Designing a minibinder for a MoaD/ThiS family protein

The target is a MoaD/ThiS family protein from Candidatus Hadarchaeia.

Target sequence: MVQMTVRVKVELMPGLRPVRKENPFELELSPETSLRAMLLQVGFKEEEIEHLRVFVNERLAPLNKTLKDGDSIWIGVVMGGGDHP

Starting binder sequence: SLNQELRKGAEELLQKMKDEGAEFDEVYLKGKLYFFIPTSVSLKKALEDDDDSEEQKEIIKIDIEDAKILYKFLSKIFKKLGYLKDFKKVMGIN

Every structure and every effect on binding described here is computed rather than measured.

I only have budget for variants predicted to improve binding. Does the starting binder with Ser42Thr, Ile62Glu and Ile69Met qualify?

Prediction: It doesn't; binding drops sharply. Originally, Ser42 in the binder's second helix hydrogen-bonds to the backbone of target Leu60. In the third helix, Ile62 rests against target Arg53 and Leu60, and Ile69 against target Met79. The variant cannot be placed reliably on the target, so no single change can be blamed. The starting design stays.

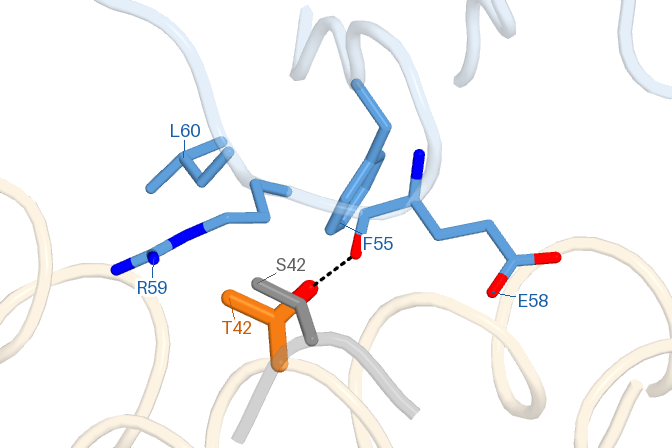
Ser42Thr beside target Phe55, Glu58, Arg59 and Leu60, with the old side chain gray, the new one orange and target residues blue. The close-ups each come from a single predicted structure, whose polar contacts are dashed; the discussion ignores those that don't recur across predictions.

Is the Ala46Gln variant expected to keep, gain or lose binding?

Prediction: Likely to gain binding. Alanine, in the second helix, only grazes target Arg59. The longer glutamine lies against target Arg59 and Leu60 and hydrogen-bonds to the Leu60 backbone, which plausibly explains the gain. The binder also shifts, giving up some hydrophobic contacts while its Ser1, Asn3 and Ser42 engage target Glu58. This becomes the best design so far.

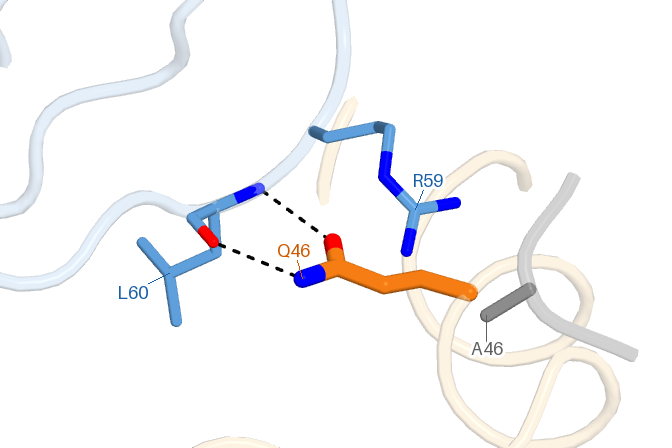
Ala46Gln with target Arg59 and Leu60.

Do Val27Phe, Ile59Tyr and Ile69His together make a better binder, a worse binder or an equivalent one?

Prediction: A far worse binder. Binder Val27 sits at the edge of target Pro14 and Gly15, binder Ile59 brushes target Arg53 and Leu60, and binder Ile69 now has no lasting partner. The bulkier rings may not fit, but the variant yields no trustworthy arrangement in which to check. The changes are dropped.

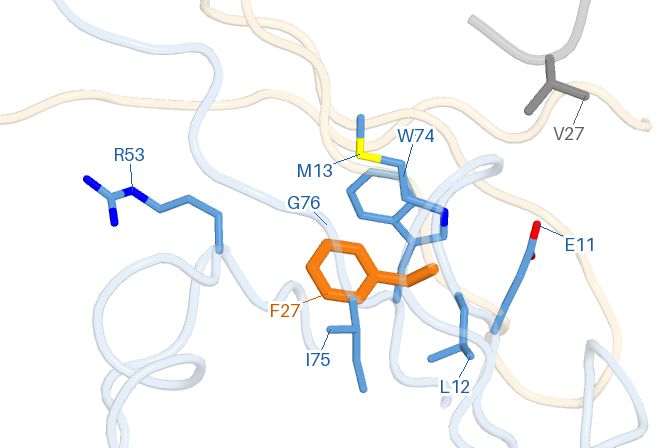
Val27Phe laid onto the earlier design's pose, with target residues including Glu11, Met13, Arg53 and Trp74.

If Gln46Ser were made, would binding suffer?

Prediction: Yes, it would suffer badly, and the binder's placement becomes uncertain. Serine is probably too short to reproduce glutamine's contacts with target Arg59 and Leu60. Yet the starting design managed with alanine here, so lost reach may not be the whole explanation. Gln46 stays.

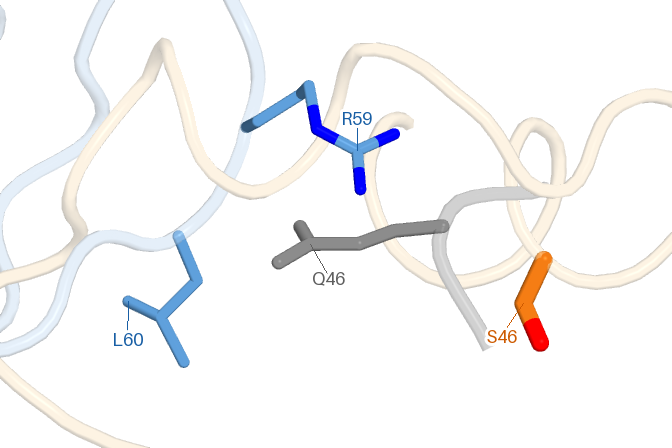
Gln46Ser laid onto the earlier design's pose, with target Arg59 and Leu60.

True or false: relative to the best design so far, Gln56Leu would favor binding?

Prediction: False; binding would be about the same. In the third helix, glutamine hydrogen-bonds to the backbone of target Leu60 and touches target Pro62. Leucine gives up both and leans on Leu60 instead, perhaps an even trade. Binder Ser42 also loses its bond to the target Glu58 backbone. The change is not kept.

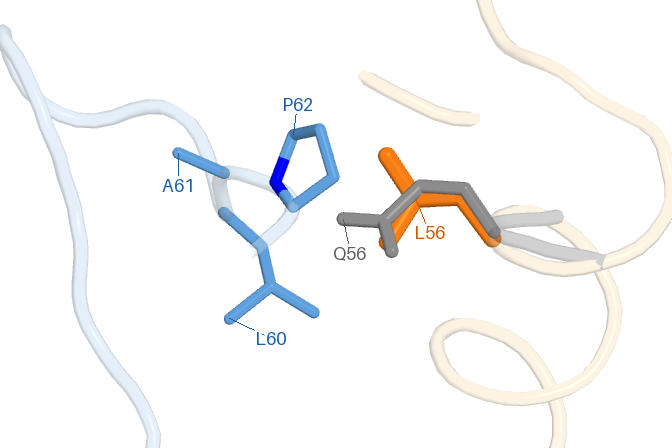
Gln56Leu with target Leu60, Ala61 and Pro62.

How does Asn3Gln compare with the best design so far?

Prediction: It probably matches it. Either amide in the first helix rests against target Glu58, so the extra carbon seems to add little. Binder Ser42 again loses its hydrogen bond to that residue's backbone, suggesting that this bond is dispensable. Asn3 stays.

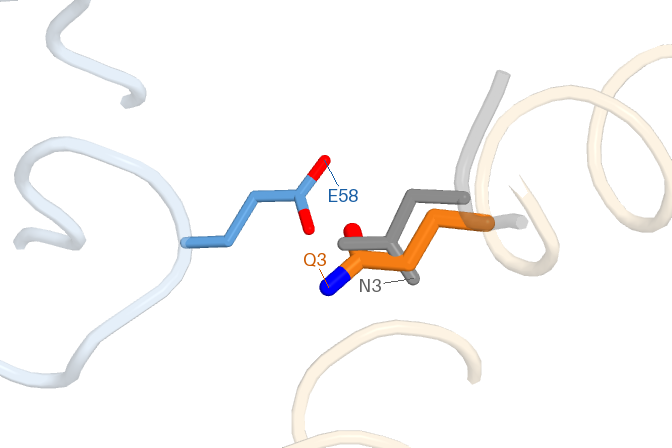
Asn3Gln with target Glu58.

With budget only for variants predicted to improve binding, does Arg7Ile qualify?

Prediction: It doesn't; binding goes down. Arg7, in the binder's first helix, forms a salt bridge with target Glu11. Uncharged isoleucine cannot replace it and only skims target Trp74. Several other contacts rearrange, but the missing charge pair is the simplest explanation. Arg7 is retained.

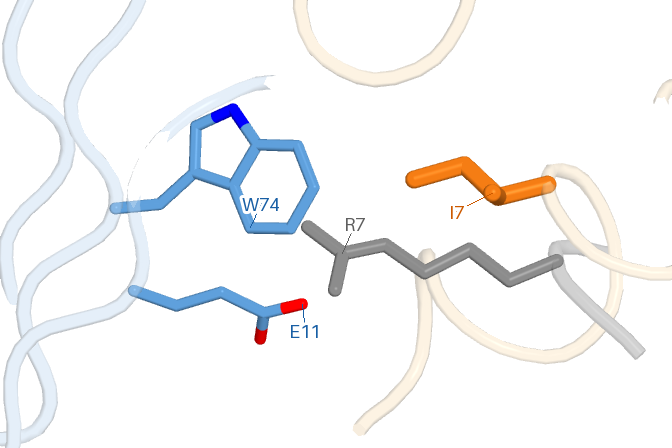
Arg7Ile with target Glu11 and Trp74.

Would you expect Leu43Phe to keep, gain or lose binding?

Prediction: Likely to lose binding. Leucine in the second helix nestles against target Phe55 and Leu60. Phenylalanine is also hydrophobic, yet it makes no lasting target contact, and the binder shifts. This spot seems to suit leucine's shape better than a broad, rigid ring, and Leu43 stays.

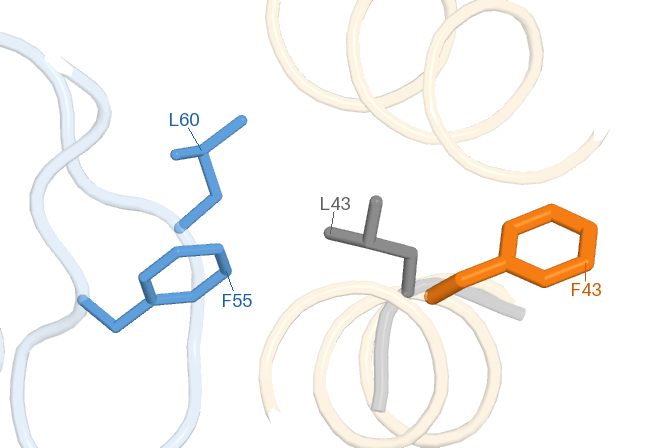
Leu43Phe with target Phe55 and Leu60.

Is the Ser1Arg variant a better binder, a worse binder or equivalent?

Prediction: Equivalent. Serine at the binder's tip hydrogen-bonds to target Glu58, and arginine keeps a bond to it through the backbone. Although the charges are opposite, no salt bridge appears, which may be why nothing is gained. Ser1 stays.

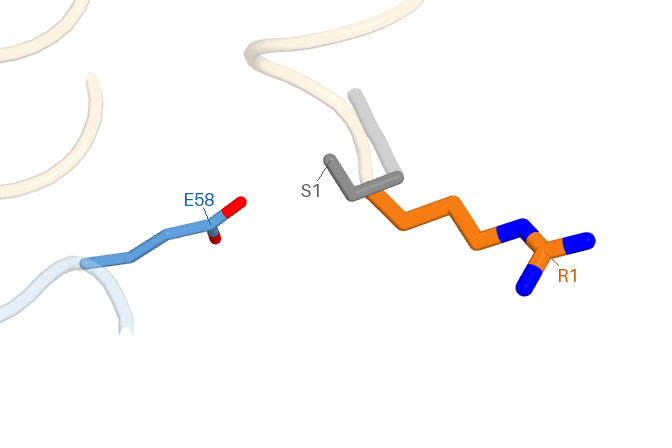
Ser1Arg with target Glu58.

If Pro38Tyr, Ile69Phe and Ser75Thr were made together, would binding suffer?

Prediction: No, it would improve greatly. Proline in the second helix touches target Phe55, whereas tyrosine spans both Phe55 and Trp74, laying a ring against an aromatic patch. Replacing proline may also steady the helix. Binder Val27, Tyr34 and Phe35 gain contacts with target Pro14, Trp74 and Gly76, respectively.

Binder positions 69 and 75, in the third helix, have no lasting target contact before or after. Tyr38 is therefore a plausible contributor, but no variant isolates it. All three changes enter the best design so far.

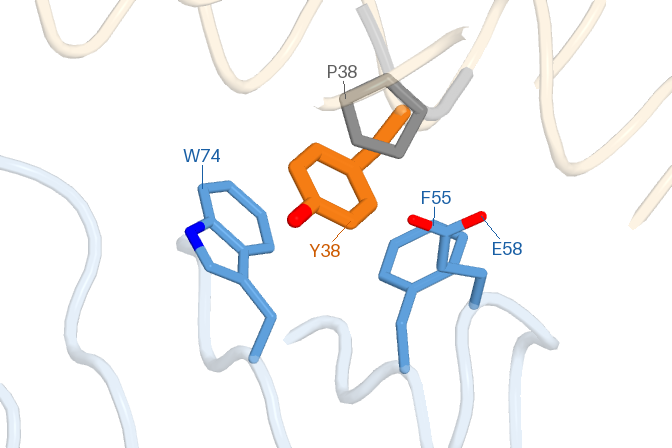
Pro38Tyr with target Phe55, Glu58 and Trp74.

True or false: relative to this new design, Gly31Tyr would favor binding?

Prediction: False; it would strongly disfavor binding. Glycine in the second helix lightly touches target Met13 and Pro14. Tyrosine presses against target Met13 and Val77, but binder Phe35 loses target Gly76, and binder Ser42 loses target Phe55 and Glu58. The added bulk may wedge the helix away from its seat. Gly31 stays.

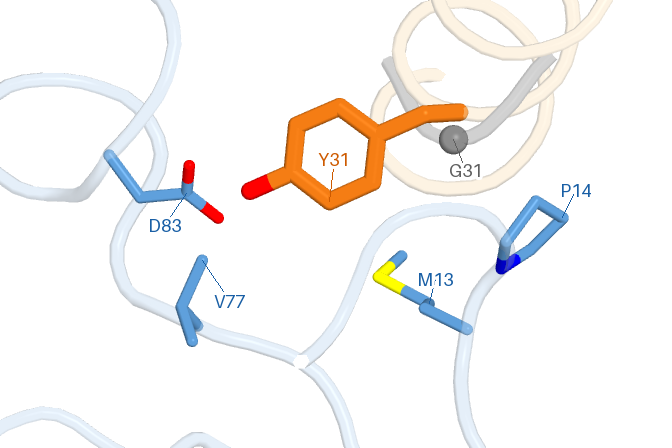
Gly31Tyr with target Met13, Pro14, Val77 and Asp83.

How does Tyr34Leu fare against the best design so far?

Prediction: It probably performs about as well. Both side chains reach from the second helix to target Pro14 and Trp74, suggesting that hydrophobic coverage matters more here than the ring or its hydroxyl. Other contacts come and go with no evident net effect. Tyr34 is retained.

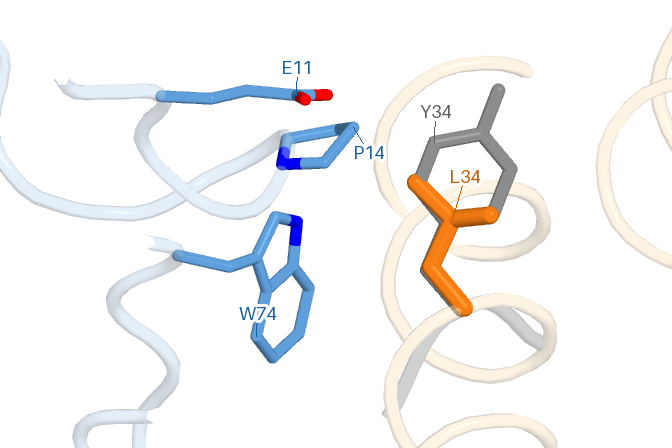
Tyr34Leu with target Glu11, Pro14 and Trp74.

My budget covers only predicted improvements in binding. Does Phe73Asn qualify?

Prediction: It doesn't; binding is flat. Phenylalanine in the third helix lies against target Met79, while asparagine meets target Gly81. Binder Tyr28, Lys32 and Phe35 take up contact with Met79, which may compensate for the missing ring. Phe73 stays.

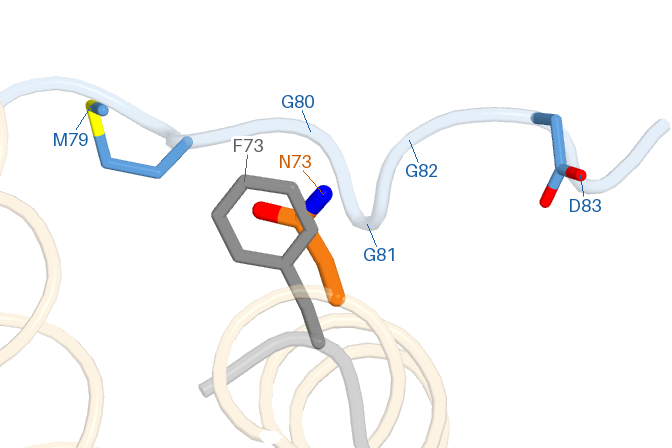
Phe73Asn with target residues Met79 through Asp83.

Is Arg7Asp expected to keep, gain or lose binding?

Prediction: Likely to lose a great deal. The salt bridge to target Glu11 disappears, and aspartate finds no stable partner. Its negative charge may repel Glu11, which would fit a heavier loss than with neutral isoleucine, although that change was made on an earlier design. Arg7 stays.

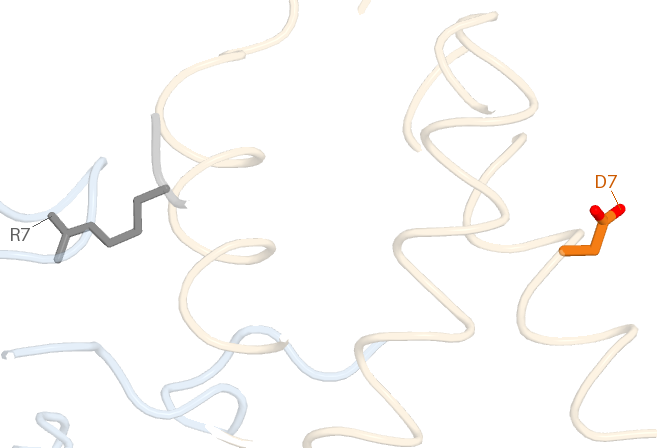
Arg7Asp with the old binder laid onto the new pose and no target residue close enough to be drawn.

Do Ser1Asn, Arg7Trp and Val27Leu give a better binder, a worse binder or an equivalent one?

Prediction: A far worse binder. Asparagine loses serine's hydrogen bond to target Glu58, tryptophan loses arginine's salt bridge to target Glu11, and leucine only brushes target Pro14, where valine sat snugly. The missing salt bridge fits the earlier results at position 7, but each change's share is unknown. None is kept.

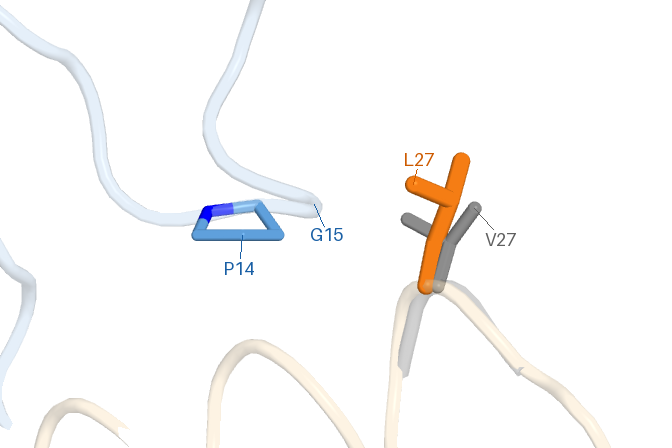
Val27Leu with target Pro14 and Gly15.

If Arg7His, Tyr34Leu and Phe35Lys were made, would binding suffer?

Prediction: Yes, binding would suffer. Histidine hardly reaches target Glu11, while leucine preserves the contacts with target Pro14 and Trp74. Binder Phe35 had covered target Met13, Arg53, Trp74 and Gly76 through Val78. Lysine instead lies along target Met13 and Met79 and hydrogen-bonds to the Val77 and Val78 backbone. Since Tyr34Leu alone was neutral, the other two changes are the likelier causes, though their effects cannot be separated. The variant is set aside.

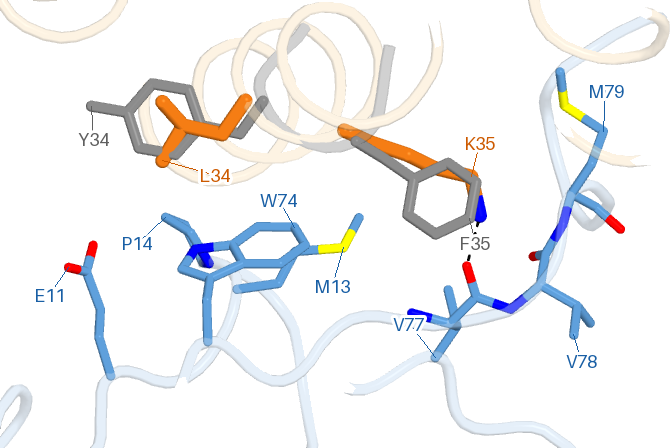
Phe35Lys and Tyr34Leu with target residues including Met13, Pro14, Trp74, Val77, Val78 and Met79.

The best design overall carries Pro38Tyr, Ala46Gln, Ile69Phe and Ser75Thr. It is predicted to bind far better than the start, with a confidently modelled interface.

Final binder sequence: SLNQELRKGAEELLQKMKDEGAEFDEVYLKGKLYFFIYTSVSLKKQLEDDDDSEEQKEIIKIDIEDAKFLYKFLTKIFKKLGYLKDFKKVMGIN

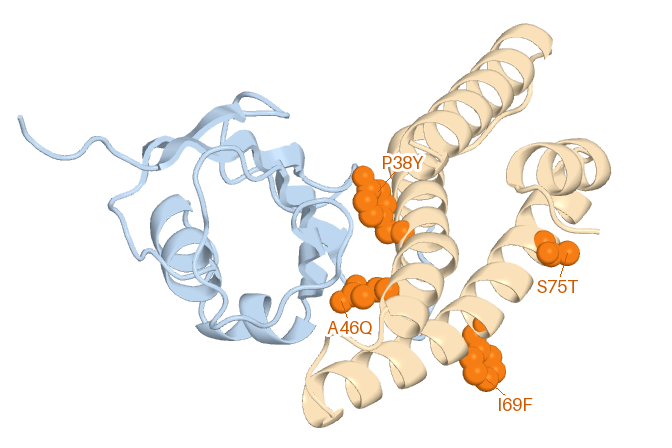
The whole final complex, with the target pale blue, the binder pale orange and side chains that differ from the start as orange spheres.

The predictions favor a binder whose second helix covers the target's hydrophobic surface. That means tyrosine or leucine at 34 against target Pro14 and Trp74, and leucine at 43 against target Phe55 and Leu60. The best design also places the rings of Phe35 and Tyr38 against target Trp74, though neither position was changed alone.

Around this patch, the predictions favor two polar anchors on the binder: positively charged Arg7 for target Glu11, and Gln46, long enough to hydrogen-bond to the target Leu60 backbone. Binder Asp49 and Asp52 pair with target Arg59, and binder Asp63 with target Arg53, but their importance is untested.

The substitutions tried singly at binder positions 1, 3, 56 and 73 make little predicted difference. What the predictions discourage is removing or reversing the charge at 7, shortening Gln46 to serine, and putting a bulky ring in place of Gly31 or Leu43.